Client: Which surface does the binder cover on this target, an ABC transporter ATP-binding protein from Thermoprotei?

The target sequence is MSHSEHAYVLPPVVQPDHVLGFLEVINNLTGTVDPMYLGDILGEKIDLLPHVIDVASHLGLIEVLENGNVRLTQLGKEIVDGDVQRVKERMRKIIDKIEPFRTIIKVLRRKKRIIVEEFMEIAERFYPYNTTEAVKTILEWGAFAELFRMSPDDEYVFIT

The starting binder is SSDEEYEYYREKYKKKLGKLIEQIEKILEKMKKEGNPGYDDAKEEFEDYKEKADDALKNGDLLLFIIVVYFILAFLKTLQFNMANEQ

Backbone model:
Amino acid sequence: MSHSEHAYVLPPVVQPDHVLGFLEVINNLTGTVDPMYLGDILGEKIDLLPHVIDVASHLGLIEVLENGNVRLTQLGKEIVDGDVQRVKERMRKIIDKIEPFRTIIKVLRRKKRIIVEEFMEIAERFYPYNTTEAVKTILEWGAFAELFRMSPDDEYVFIT
Amino acid sequence: SSDEEYEYYREKYKKKLGKLIEQIEKILEKMKKEGNPGYDDAKEEFEDYKEKADDALKNGDLLLFIIVVYFILAFLKTLQFNMANEQ
Repeated sequence: MSHSEHAYVLPPVVQPDHVLGFLEVINNLTGTVDPMYLGDILGEKIDLLPHVIDVASHLGLIEVLENGNVRLTQLGKEIVDGDVQRVKERMRKIIDKIEPFRTIIKVLRRKKRIIVEEFMEIAERFYPYNTTEAVKTILEWGAFAELFRMSPDDEYVFIT
Repeated sequence: SSDEEYEYYREKYKKKLGKLIEQIEKILEKMKKEGNPGYDDAKEEFEDYKEKADDALKNGDLLLFIIVVYFILAFLKTLQFNMANEQ
């Protein structure tokens, strides 16, 4: 039996704009929204909305009320209302504690950069069946949270 | 009347959408000019959001239209955020 603690693993279908858009809607439509309305916006990907709610909740950006509605936390409000610098500082602290970002950052703090093959190997440990698509999402979050980026020549990932 | 209130919010959010599109188009043009590797994906996502907004208006679904406008706002913020990080 494993006794190791496992950090939350990002569902790779959830992109940063999905989460931020969800927060913007809650913030601007009276702060409490029935999740069923949001399902239609995210298209025919019915499973996407539960994943967006799960990510937002785990990151402490929303809370789910007893009646099933959602509202922003104070942190969620700071993310939607904050200027770019404040949002970057908040998101960096939140995202670097979840997988695969925690593992990637641990390696990058030691090596400063890793070749794409090593980056793909790390991603595969968390997403063995959908690694290529997950890598796109991981890079989007890394850039969004100012944690890491792919080099222009697509040869390495480096810490930012 | 409810018709006057409907048209007021419809025009208000169409104006907001127009401003957002202008800002996003400026960023996308800069990304294309600079050879930003994220341009193609960002352009496709933007066109998808615009299509959703247009469809909501055509269907007279004002609530859906307003919600899509806020997702377009979030998309603009993620683009601005990513461009600031490249500095």

Consultant: A largely helical surface, with hydrophobic patches bordered by charges. The 87-residue binder meets it mainly through its third helix. Every structure and outcome here is computed; none is measured.

Client: Is p.Ile67Ala+p.Phe71Trp in the binder likely to hurt the interaction?

Consultant: Yes, badly, by prediction. In the starting binder, Ile67 rests on target Val25, Leu29 and Ile41, and Phe71 on target Gly21, Phe22, Val25 and Ile41. The variant has no reliable placement. Alanine may leave a gap, or tryptophan may crowd the patch.

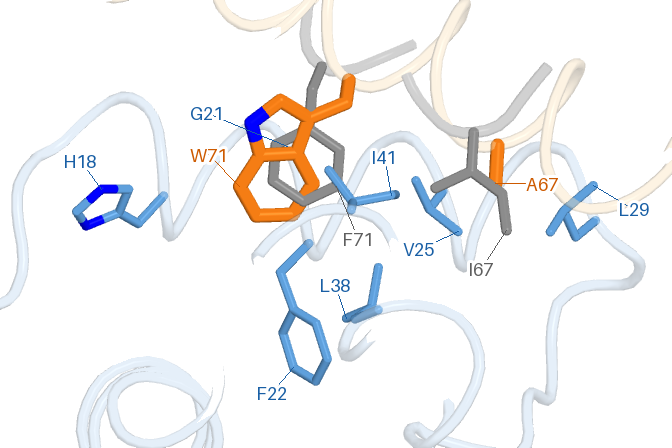
p.Ile67Ala+p.Phe71Trp near target Phe22, Val25 and Ile41, with old side chains gray, new ones orange and target residues blue. Only one of the repeated predictions is pictured each time, with dashes for its possible hydrogen bonds; a bond that most other predictions lack is treated as absent in the text.

Client: Does p.Leu73Tyr+p.Ala74Leu weaken or strengthen binding?

Consultant: It greatly weakens predicted binding. Binder Leu73 grazes target Glu24, and binder Ala74 lies against target Leu20. With both enlarged, the model cannot seat the binder convincingly, perhaps for lack of room between the helices.

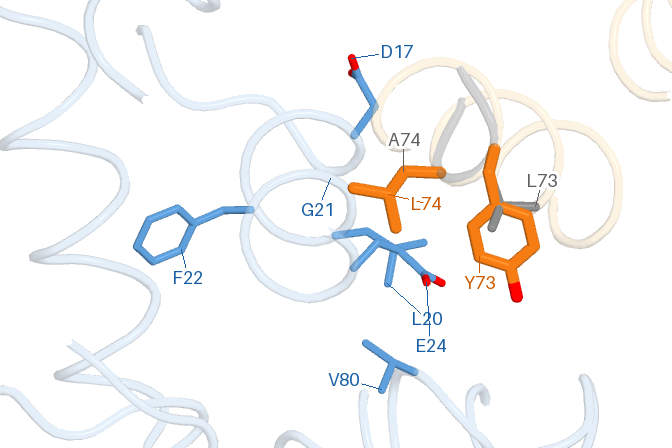
p.Leu73Tyr+p.Ala74Leu laid onto the earlier pose, near target Leu20, Gly21 and Glu24.

Client: Is binding lost with p.Ile66Trp+p.Phe71Gln?

Consultant: Yes, predicted binding falls steeply. Binder Ile66 only brushes target Leu29, whereas binder Phe71 covers the hydrophobic patch. No trustworthy pose emerges. Polar glutamine probably replaces that ring poorly, though tryptophan may contribute.

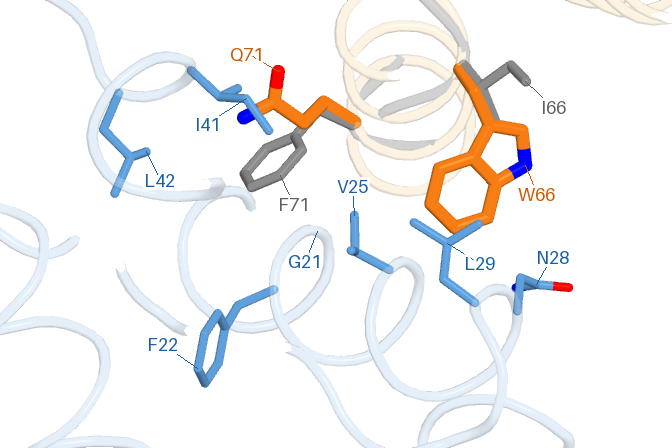
p.Ile66Trp+p.Phe71Gln laid onto the earlier pose, near target Phe22, Val25 and Leu29.

Client: Does p.Tyr70Leu+p.Ala74Gly reduce the binder's hold?

Consultant: No, the modelled hold becomes firmer. Leu70 keeps tyrosine's contacts with target Glu24 and Asn28 and adds Val25 and Leu29. Gly74 only skims the target around Leu20 and Gly21, while binder Phe75 now reaches target Asp17. Smaller residues may let the helices settle closer. Both substitutions enter the working design.

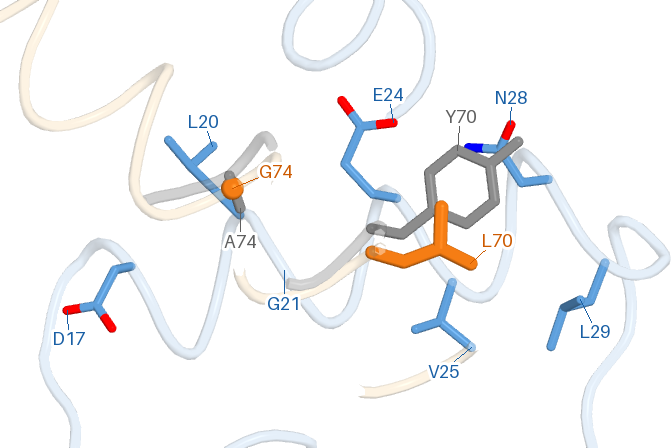
p.Tyr70Leu+p.Ala74Gly near target Leu20, Gly21, Val25 and Asn28.

Client: Which way does affinity move with p.Phe81Thr+p.Asn85Asp?

Consultant: Predicted affinity stays about level. Thr81 retains phenylalanine's contacts with target Val84 and Phe144, trading Val87 for Lys88. Asp85 forms a salt bridge with target Lys88, but loses asparagine's hydrogen bond to the target's Ala143 backbone and sits near its negative Glu146. These effects may cancel, and neither substitution is kept.

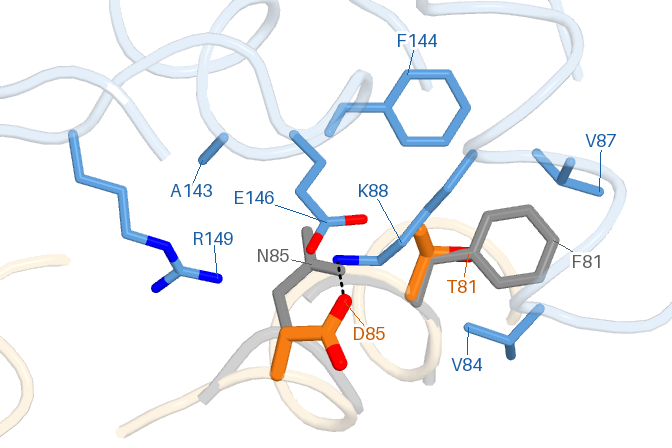
p.Phe81Thr+p.Asn85Asp near target Val84, Lys88, Phe144 and Glu146.

Client: Should I expect p.Asp41Gly+p.Phe81Val to leave binding intact or change it?

Consultant: Expect a large change for the better. Binder position 41, in the second helix, loses its salt bridge to target Lys136. Val81 still touches target Val87 and Phe144, though not Val84. Binder Thr78 now meets target Phe144, and binder Asn85 hydrogen-bonds to that residue's backbone. Compact valine may allow a closer fit, but its effect is not isolated. Both carry forward.

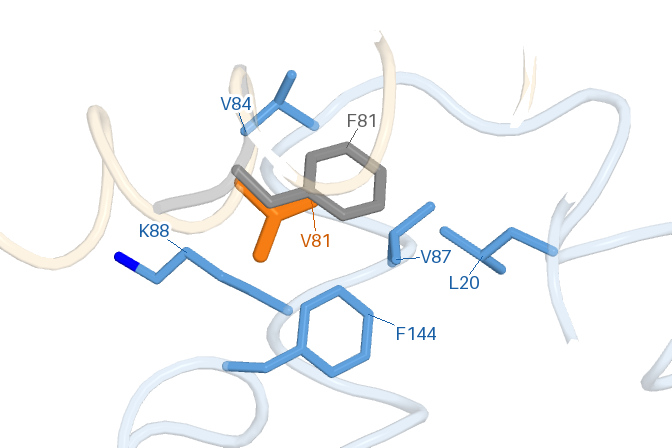
p.Phe81Val near target Val84, Val87 and Phe144.

Client: Is p.Leu70Met+p.Lys77Glu likely to hurt the interaction?

Consultant: Yes, the predicted damage is severe. Met70 keeps leucine's contacts. Binder Lys77, however, forms a salt bridge with target Glu24 and a hydrogen bond to the target's Val80 backbone. Glutamate loses both and puts like charges together, the likelier cause.

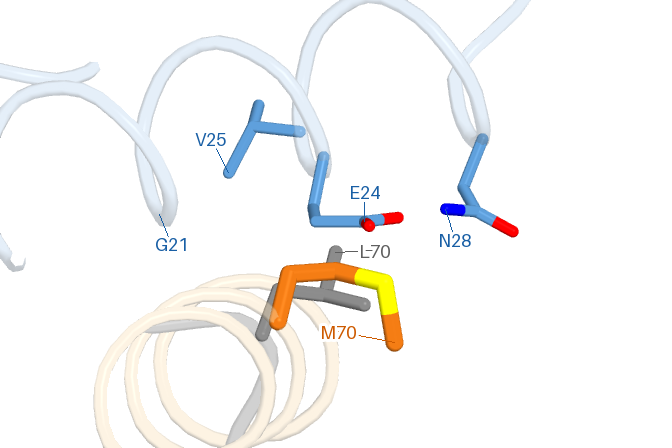
p.Leu70Met near target Glu24, Val25 and Asn28.

Client: Does p.Asp61Asn+p.Lys77Phe weaken or strengthen binding?

Consultant: It weakens it sharply in the model. Binder loop position 61 has no lasting target contact either way. Phe77 lies against target Leu20, Asp83, Val84 and Val87, but that packing apparently cannot replace lysine's salt bridge and hydrogen bond.

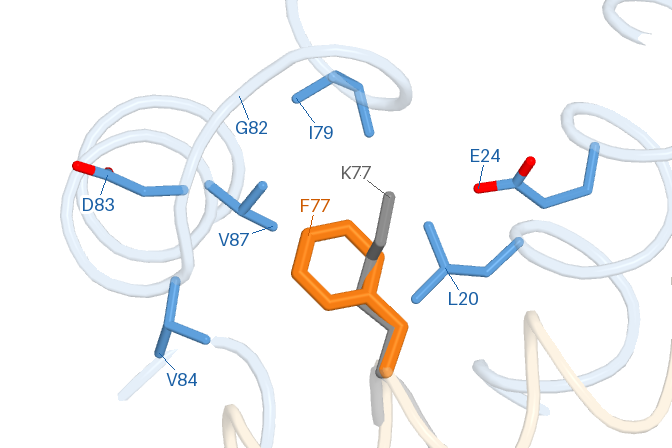
p.Lys77Phe near target Leu20, Glu24, Val84 and Val87.

Client: Is binding lost with p.Ile67Val+p.Phe71Asn?

Consultant: Yes, a major decline is predicted. Ile67 sits against target Val25, Leu29 and Leu38, while valine only grazes the patch. Asn71 keeps target Gly21 but loses His18, Phe22 and Val25. Together they probably leave this hydrophobic surface underfilled.

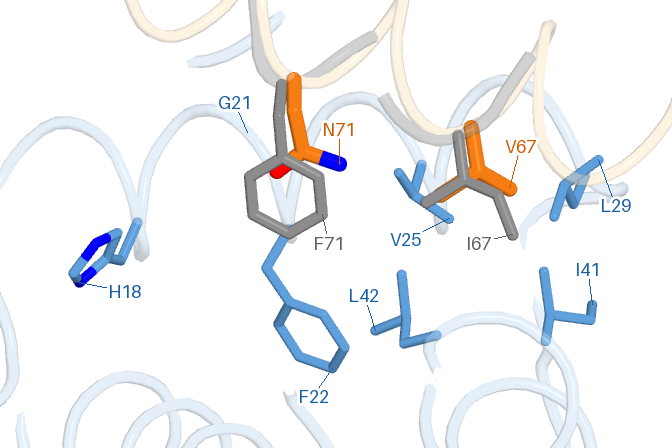
p.Ile67Val+p.Phe71Asn near target Gly21, Phe22, Val25 and Leu29.

Client: Does p.Gly41Asp+p.Glu45Lys loosen the hold?

Consultant: No, the computed hold tightens. In the binder's second helix, Glu45 faces the like charges of target Asp17 and Glu140. Lysine forms salt bridges with both and hydrogen-bonds to target Gln15. The restored binder Asp41 hardly reaches target Lys136, so the charge reversal probably matters more. Both join the working design.

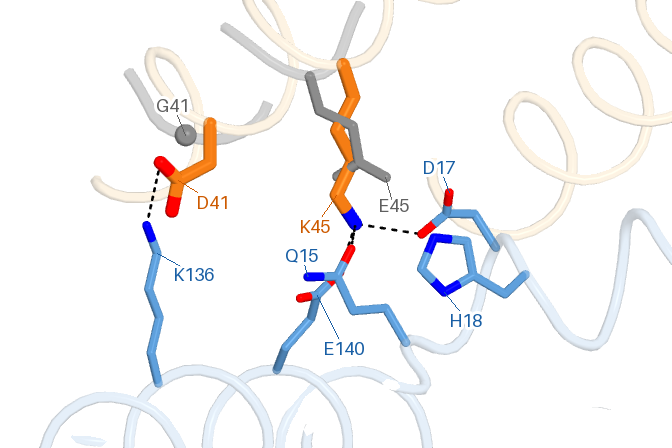
p.Gly41Asp+p.Glu45Lys near target Gln15, Asp17, Lys136 and Glu140.

Client: Which way does affinity move with p.Lys45Ala+p.Gly74Met?

Consultant: Far downward, by prediction. Ala45 gives up all of lysine's contacts. Met74 presses on target Leu20, Gly21 and Glu24, which glycine only skims. Lost attraction and crowding are both plausible.

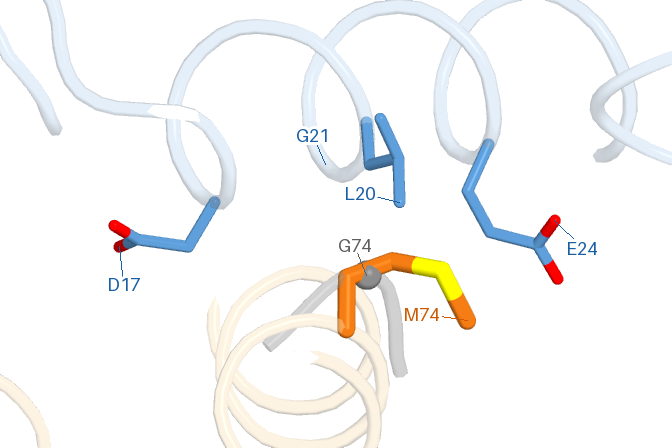
p.Gly74Met near target Leu20, Gly21 and Glu24.

Client: Should p.Leu70Ile+p.Lys77Met leave binding intact or change it?

Consultant: The prediction is much worse. Ile70 touches the same target residues as leucine. Met77 keeps target Leu20 but loses the salt bridge to Glu24 and the hydrogen bonds to the Ile79 and Val80 backbone. Methionine has roughly lysine's shape, which suggests the charged tip matters.

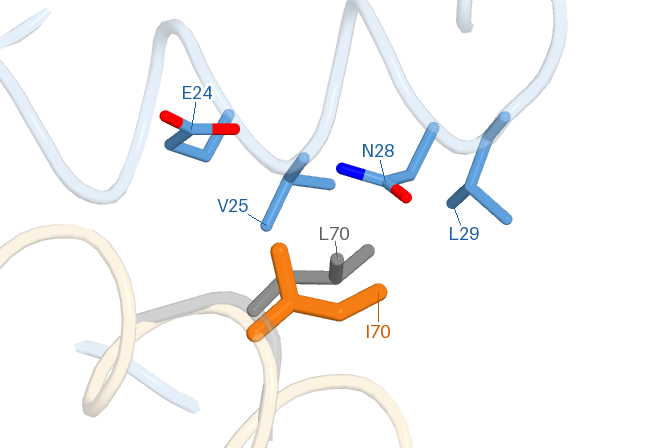
p.Leu70Ile near target Glu24, Val25 and Asn28.

Client: Is p.Asp41Gly+p.Lys45Phe likely to hurt the interaction?

Consultant: Yes, heavily, in the model. Gly41 loses only a faint contact with target Lys136. Phe45 rests on target Gln15 but cannot pair with Asp17 or Glu140. An earlier working design also has Gly41, so losing lysine is the stronger suspect.

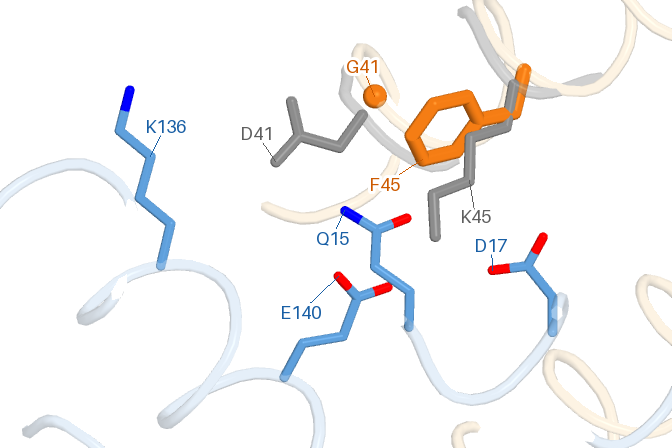
p.Asp41Gly+p.Lys45Phe near target Gln15, Asp17, Lys136 and Glu140.

Client: Does p.Asp61Glu+p.Leu70Asn weaken or strengthen binding?

Consultant: Neither; predicted binding is roughly steady. Glu61 loses a marginal contact with target Tyr37, and Asn70 meets target Glu24, Val25 and Asn28 as leucine does. This partly polar site seems to tolerate an amide. The working design stands.

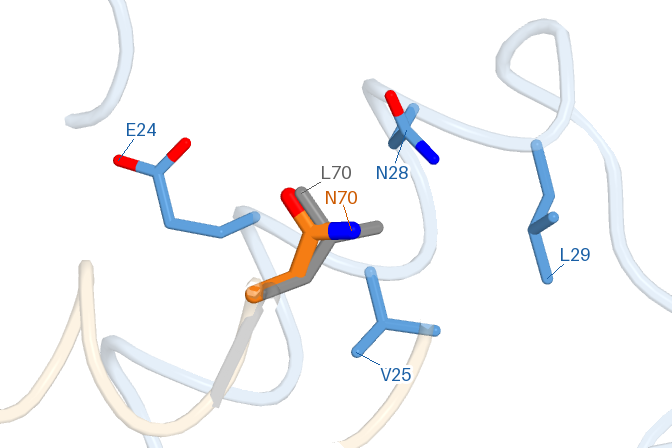
p.Leu70Asn near target Glu24, Val25 and Asn28.

Client: Is binding lost with p.Gly74Ser+p.Glu86Pro?

Consultant: Yes, modelled binding drops markedly. Ser74 gains hydrogen bonds to the target backbone at Leu20 and Gly21, but binder Lys45, Ile67 and Phe71 each lose some packing. Pro86 swaps a faint contact with target Arg149 for one with Glu146. Serine may push the helices apart, or proline may disturb the binder helix's end.

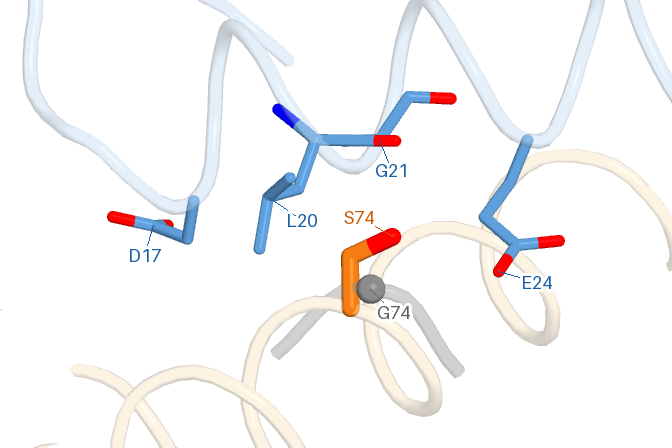
p.Gly74Ser near target Leu20 and Gly21.

Client: Which design is best overall?

Consultant: The working design, carrying p.Glu45Lys+p.Tyr70Leu+p.Ala74Gly+p.Phe81Val. Its predicted binding is far better than the starting binder's, and its interface is modelled with confidence.

Its sequence is SSDEEYEYYREKYKKKLGKLIEQIEKILEKMKKEGNPGYDDAKEKFEDYKEKADDALKNGDLLLFIIVVLFILGFLKTLQVNMANEQ

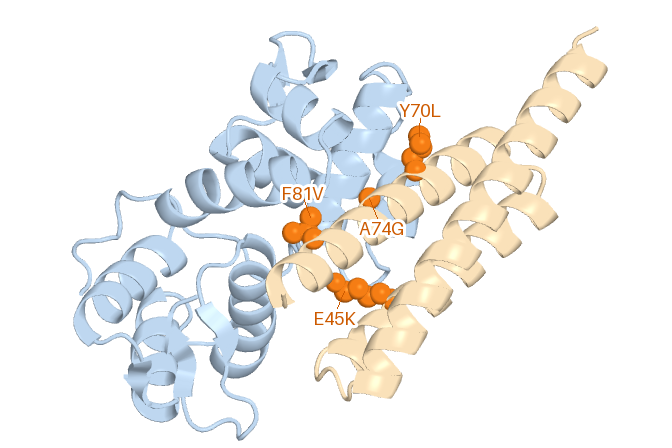
The final complex, with the target pale blue, the binder pale orange and side chains that differ from the start as orange spheres.

Client: What does this target want from a binder?

Consultant: The predictions favor Ile67 and Phe71 in the binder, filling the hydrophobic patch around target Phe22, Val25, Leu29 and Ile41. They favor two binder lysines: Lys45 facing target Asp17 and Glu140, and Lys77 facing target Glu24 and the nearby backbone. Glycine suits binder position 74, opposite target Gly21, and compact valine suits 81, against target Val87 and Phe144, with binder Asn85 hydrogen-bonding alongside. Binder position 70 accepts leucine or asparagine.

Since the substitutions come in pairs, each assignment is an inference. Still, the predictions argue against shrinking binder Ile67, replacing Phe71, putting anything larger than glycine at 74, or giving up either positive charge, even for extra packing.